A nanobody against a UPF0102 protein

We start with a nanobody that lies along a helix of its target and runs its CDR3 beside a neighboring loop and strand. The target is the UPF0102 protein HNR48_003027 from Pseudoteredinibacter. Every structure and outcome here is a prediction, with no measurement behind it.

Target sequence: MRRQKNTQEQGAEQERLAAGYLRQQGLQLQERNYLCPHGEIDLIMQSESEWVFVEVRSRRLSQFSTALESIGPQKQQRLLRSAEHFLASRQISDAPCRFDVVAISLLPDGRSDIEWLPNAFGA

Starting nanobody: QVQLQESGGGLVQAGGSLRLSCAASGSTSSINRMGWYRQAPGKQRELVAHSTRDGKTYYADSVKGRFTISRDNAKNTVYLQMNSLKPEDTAVYYCNALVIPPSGVFFVYWGQGTQVTVSS

Numbering is sequential along each chain, with no antibody scheme, and mutations are always in the binder. In CDR3, F106 nestles among the target's F53, L80, C97, R98 and F99. The backbones of binder F106 and V108 hydrogen-bond to those of target C97 and D94. Framework residues Y37, R45 and W110 cover the target's A88, and R33 in CDR1 reaches the same helix.

The first variant is H50I+G104A. H50, in CDR2, only grazes the target's R81, and G104, in CDR3, grazes its N119 and G122. Predicted binding deteriorates sharply. I50 still just brushes R81, while A104 now rests against N119. The contacts do not explain the loss, and we keep the starting design.

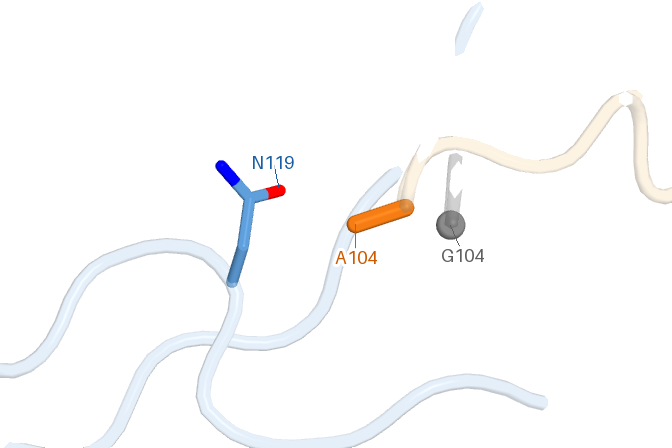
G104A beside target N119, with the old side chain gray, the new one orange and the target's residues blue. The close-ups each come from a single predicted structure, whose polar contacts are dashed; the description keeps to bonds found in a majority of the models.

Next comes I100T+S103G+F106Y, all in CDR3. I100 touches the target's last residue, A123, S103 skims its N119, and F106 fills the pocket we just saw. This binder is expected to stick far worse than the running best. It has no reliably modelled pose. Tyrosine may bring a hydroxyl into a site too greasy for it, but the other mutations could contribute.

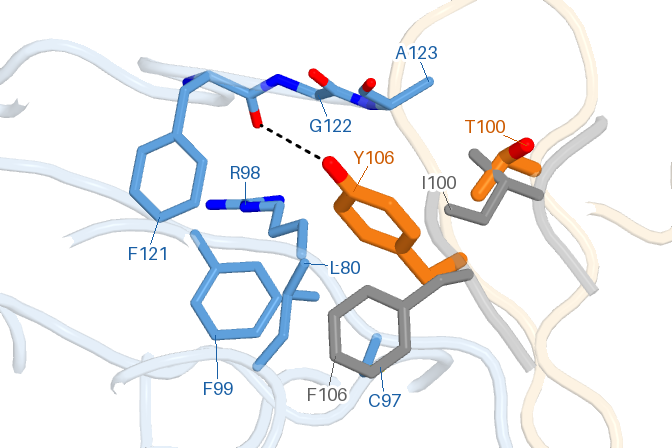
F106Y and I100T with target L80, C97, R98, F99 and A123.

L98F+F107Y enlarges two CDR3 side chains. L98 lightly touches the target's E84, and F107 lies over its D94, A95 and P96. The computed affinity falls steeply. Y107 keeps the same partners and F98 presses on target L80 and E84, while binder R33 loses its hydrogen bond to target Q77. The larger ring at 98 may crowd its neighbors against the helix.

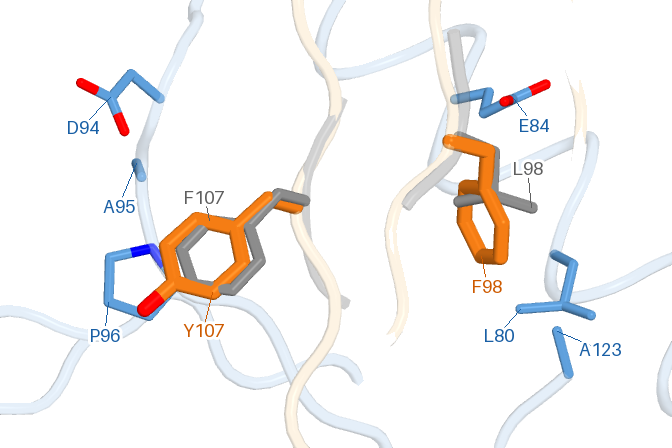
F107Y and L98F with target L80, E84, D94, A95 and P96.

Now consider N32Y+I100T+V105L. N32, in CDR1, has no lasting contact, I100 rests on the target's A123, and V105 skirts its E50, C97 and N119. The prediction places this binder above the running best. Y32 now lies against A123, which T100 hardly reaches, and L105 leans on the target's R98. The larger side chains at 32 and 105 plausibly cover surface that was left open, though we cannot divide the credit. All three mutations carry forward.

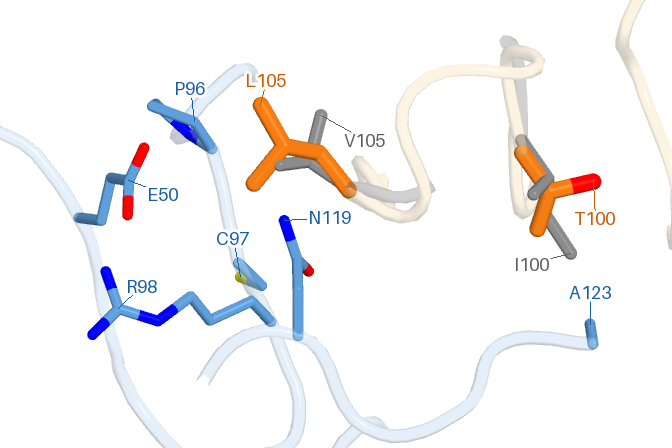
V105L and I100T with target E50, C97, R98, N119 and A123.

On that background we have T28I+R33I, both in CDR1. T28 makes no steady contact. R33 forms a salt bridge with the target's E84 and hydrogen-bonds to Q77, but also sits near the positive R81. The predicted verdict on binding is an improvement. I28 stays clear of the target, while I33 packs against R81 and E84. Binder Y37 gains a hydrogen bond to E84, and Y32 moves from target A123 to L80. Relieving charge repulsion while giving E84 another partner may outweigh the lost salt bridge, although R33I is never tested alone. This becomes the running best.

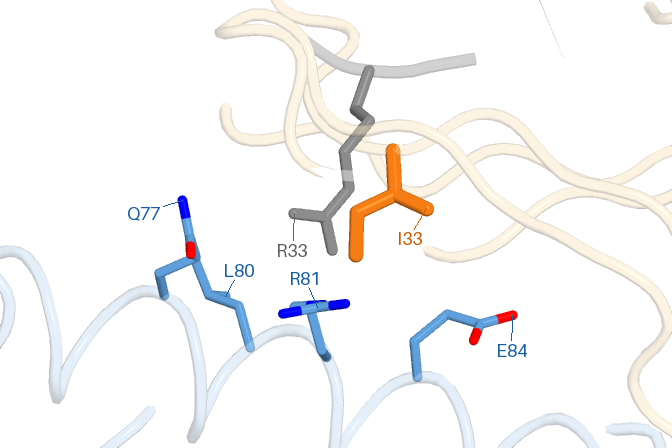
R33I with target Q77, L80, R81 and E84.

The next variant is T52Y+R53S+L98F. In CDR2, T52 rests on the target's R81 and R53 has no stable partner, while L98 now sits against target E84. Modelled affinity is much lower afterward. Y52 stays on R81, S53 brushes target Q77, and F98 spreads across target L80, E84, C97 and F99. Binder D54 gains a salt bridge to R81, but H50 loses its hold on R81 and H38 of the target and hydrogen-bonds to E84 instead. The added bulk may disturb a well-fitted arrangement, so new contacts need not mean a better design.

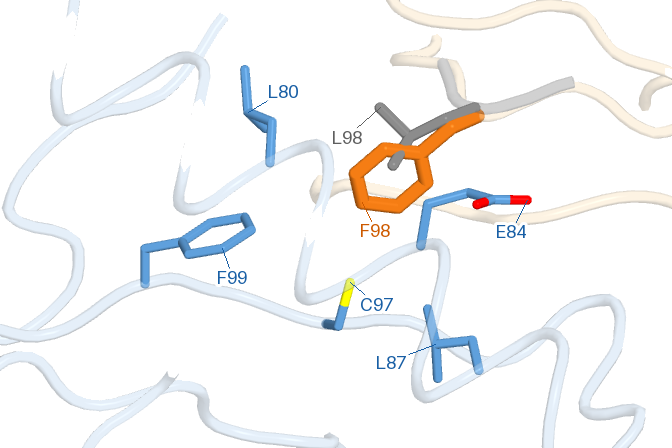
L98F with target L80, E84, L87, C97 and F99.

Take Y58K+F106E+V108H. Y58, in CDR2, covers the target's P37 and H38, F106 occupies its pocket, and V108 touches target L87. Binding is predicted to deteriorate badly. No dependable pose emerges. All three mutations put charged or polar groups where nonpolar surfaces met, and burying glutamate in the pocket would probably be especially costly.

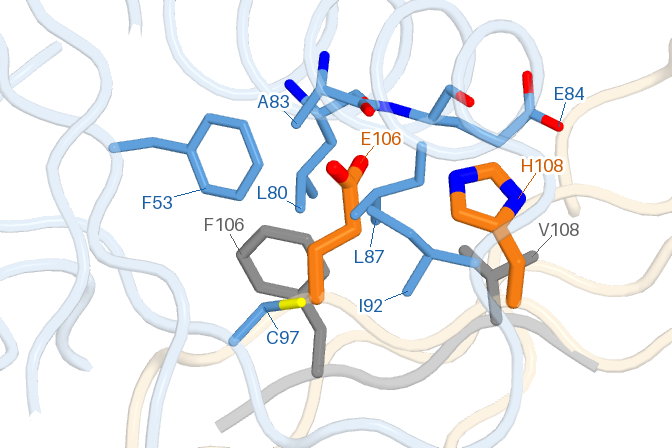
F106E and V108H, laid onto the earlier design's pose, with target F53, L80, A83, L87 and C97.

H50L+F107L puts leucine in place of two rings. H50 now packs against the target's H38 and R81 and hydrogen-bonds to R81, while F107 covers target A95 and P96. The binder is predicted to hold on much less well than the running best. Its placement is uncertain. Leucine cannot make the histidine's hydrogen bond, and it offers proline no flat face, so either change could matter.

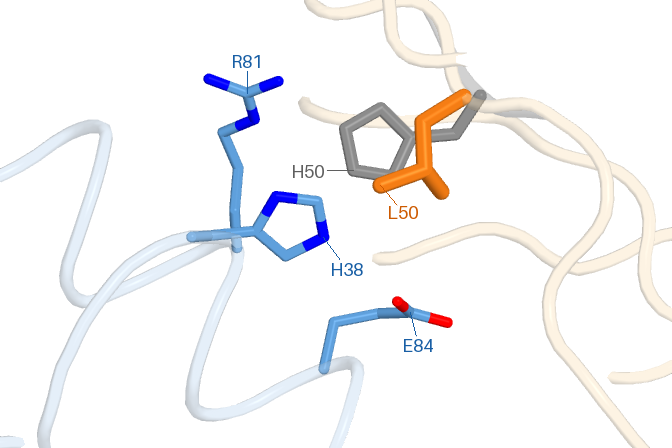
H50L, laid onto the earlier design's pose, with target H38, R81 and E84.

Then we have Y58E+L98F. Y58 lies on the target's P37 and H38, and L98 on its E84. The expected affinity drops a long way, and the complex cannot be modelled with confidence. Every variant carrying L98F has fared much worse, which suggests limited room there, but it always arrives with other changes, here the loss of the ring at 58.

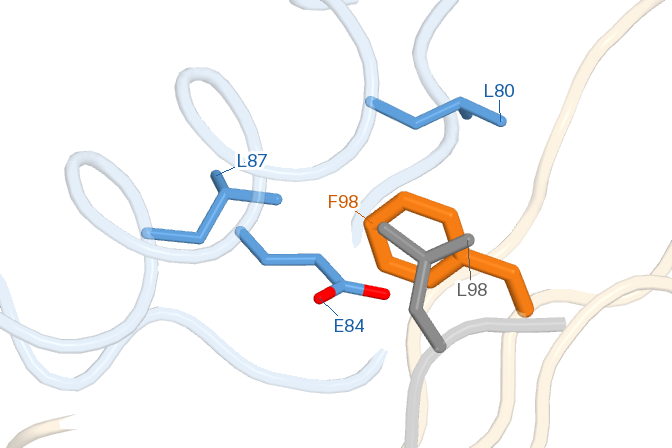
L98F with target L80, E84 and L87.

In H50N+V108H, the mutated residues are the histidine bonded to the target's R81 and the valine touching its L87. This binder likely ranks far below the running best. Again there is no trustworthy pose. Asparagine can hydrogen-bond but may lack the histidine's reach and shape, and histidine at 108 may be too large and polar beside L87.

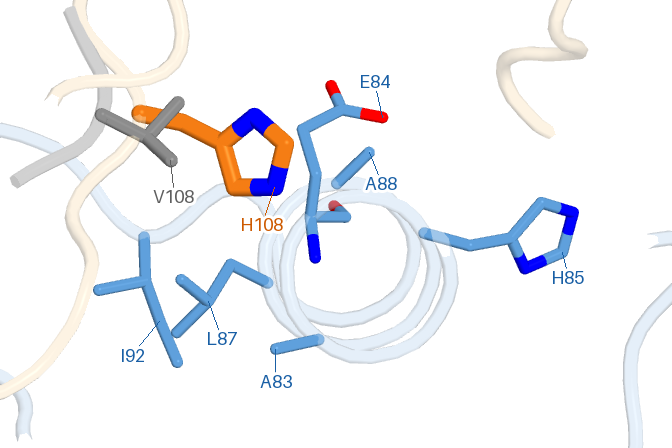
V108H, laid onto the earlier design's pose, with target E84, L87, A88 and I92.

I33K+Y58S+T100M changes each CDR. I33 packs against the target's R81 and E84, Y58 against P37 and H38, and T100 against L80. The computed verdict is weaker binding. K33 makes a salt bridge to E84, and M100 reaches target L80, G122 and A123. However, S58 gives up the loop contacts, binder Y37 loses its hydrogen bond to E84, and Y32 leaves L80. The salt bridge apparently does not repay those losses.

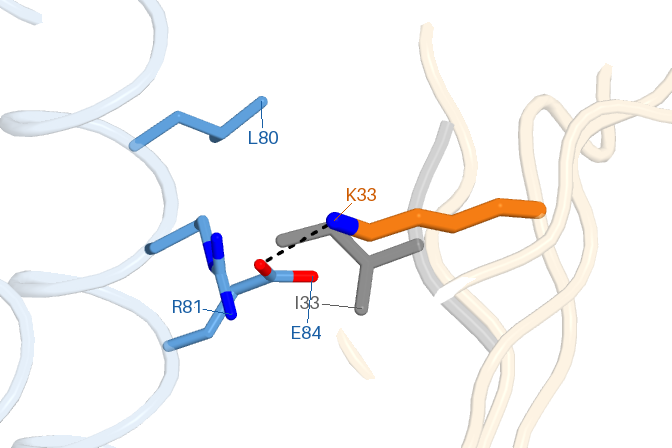
I33K with target L80, R81 and E84.

F107L+V108I is chemically modest. F107 sits over the target's A95 and P96, and V108 touches L87 while its backbone bonds to target D94. The predicted affinity is far lower. No convincing pose is found. Both new residues are hydrophobic, so this stretch probably needs a particular shape as well, though we cannot tell which position is responsible.

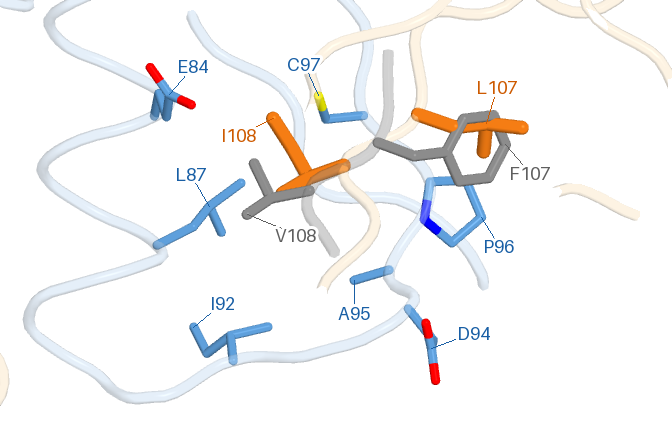
V108I and F107L with target L87, I92, D94, A95 and P96.

We turn to Y32I+G104F+Y109I. Y32 hydrogen-bonds to the target's Q77 and lies on L80, G104 passes close to target C97 and N119, and Y109 hydrogen-bonds to target D94. Modelled binding worsens greatly, with no secure pose to inspect. Isoleucine can replace neither tyrosine's hydrogen bond, and a ring in place of glycine could strain CDR3.

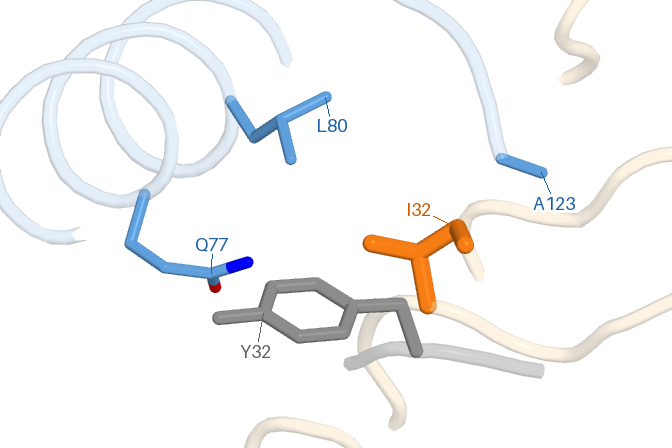
Y32I with target Q77, L80 and A123.

Y58R+Y109D exchanges tyrosines for charges. Y58 covers the target's P37 and H38, and Y109 both packs against and bonds to its D94. We expect this binder to stick far less well than the running best. The pose is unresolved. Aspartate at 109 would face another negative charge, and arginine at 58 could sit uncomfortably near target R81.

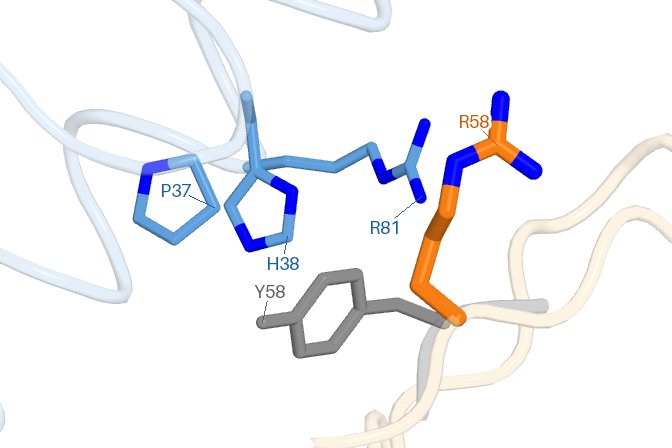
Y58R, laid onto the earlier design's pose, with target P37, H38 and R81.

Next is T57E+F106Q+F107V. T57, in CDR2, grazes the target's R81, F106 fills the pocket, and F107 covers target A95 and P96. Predicted affinity falls heavily. E57 still only grazes R81, and V107 lies along target D94 to P96. Q106 keeps the backbone pairing with target C97 and adds hydrogen bonds to the backbone of C97 and A123, but loses F53, L80, A83 and R98. Binder Y109 also loses its bond to target D94. Polar bonds seem a poor substitute for a filled pocket.

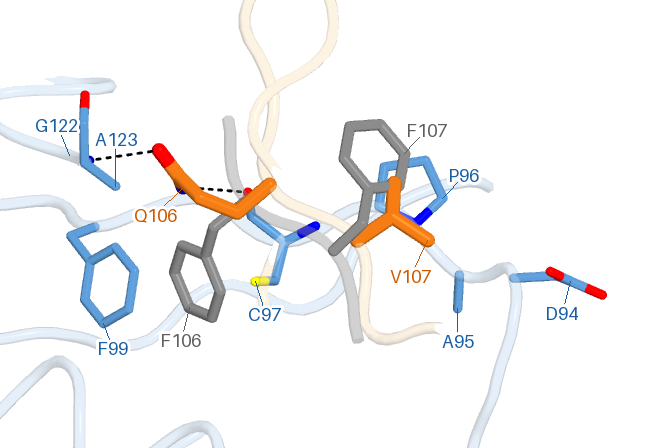
F106Q and F107V with target D94, A95, P96, C97, F99 and A123.

I33R+D54S+G104K includes a return to the starting arginine. I33 rests on the target's R81 and E84, D54 hydrogen-bonds to its Q77, and G104 skims its C97 and N119. The binder is predicted to rank far beneath the running best. R33 regains the salt bridge to E84 and the bond to Q77, along with its closeness to R81. S54 loses contact, and K104 lies against target N119, F121 and G122. As with lysine at 33, binder Y37 lets go of E84 and Y32 leaves target L80, which suggests that a long positive side chain here displaces useful contacts.

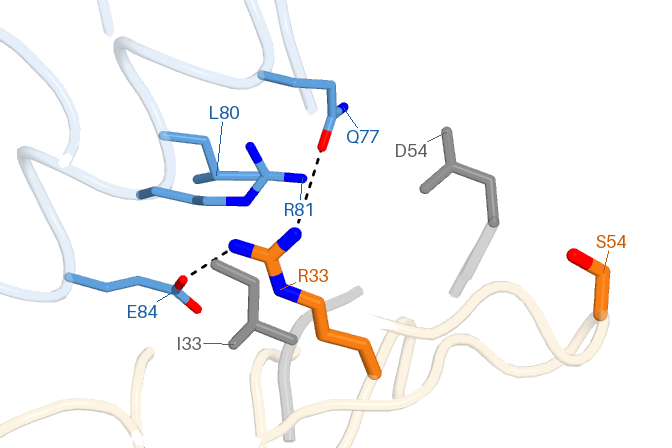
I33R and D54S with target Q77, L80, R81 and E84.

The best design overall therefore carries T28I+N32Y+R33I+I100T+V105L. It is predicted to bind far better than the start, and its interface is modelled with confidence.

Final nanobody: QVQLQESGGGLVQAGGSLRLSCAASGSISSIYIMGWYRQAPGKQRELVAHSTRDGKTYYADSVKGRFTISRDNAKNTVYLQMNSLKPEDTAVYYCNALVTPPSGLFFVYWGQGTQVTVSS

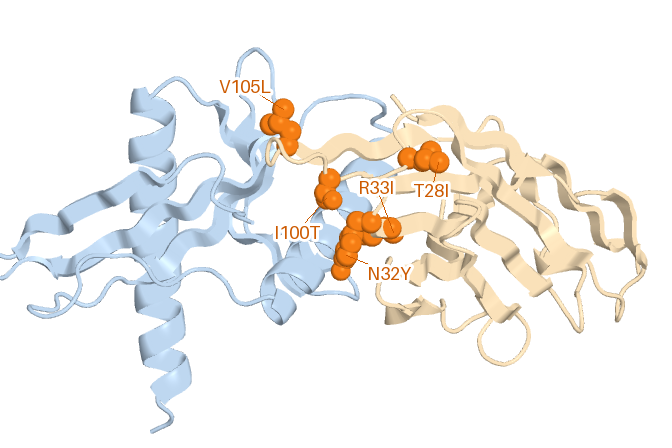
The final complex, with the target pale blue, the binder pale orange and the side chains that differ from the start as orange spheres.

So what does this target want? Since mutations came in groups, single positions remain inferences. The predictions favor a CDR3 that pairs its backbone with target C97 and D94, with phenylalanine at 106 in the hydrophobic pocket, phenylalanine at 107 over target P96, a compact valine at 108 beside target L87, and tyrosine at 109 bonded to target D94. Framework W110 continues that contact onto target A88 and S93.

Along the helix, they favor tyrosine at 32 and an uncharged, hydrophobic residue such as isoleucine at 33, with binder Y37 and N96 supplying hydrogen bonds to target E84. In CDR2, they favor histidine at 50 against target R81, aspartate at 54 toward target Q77, and tyrosine at 58 over target P37 and H38. They argue against positive charge at 33, polar groups at 106, extra bulk at 98, 104 or 108, and giving up the aromatic rings that cover the target's loops.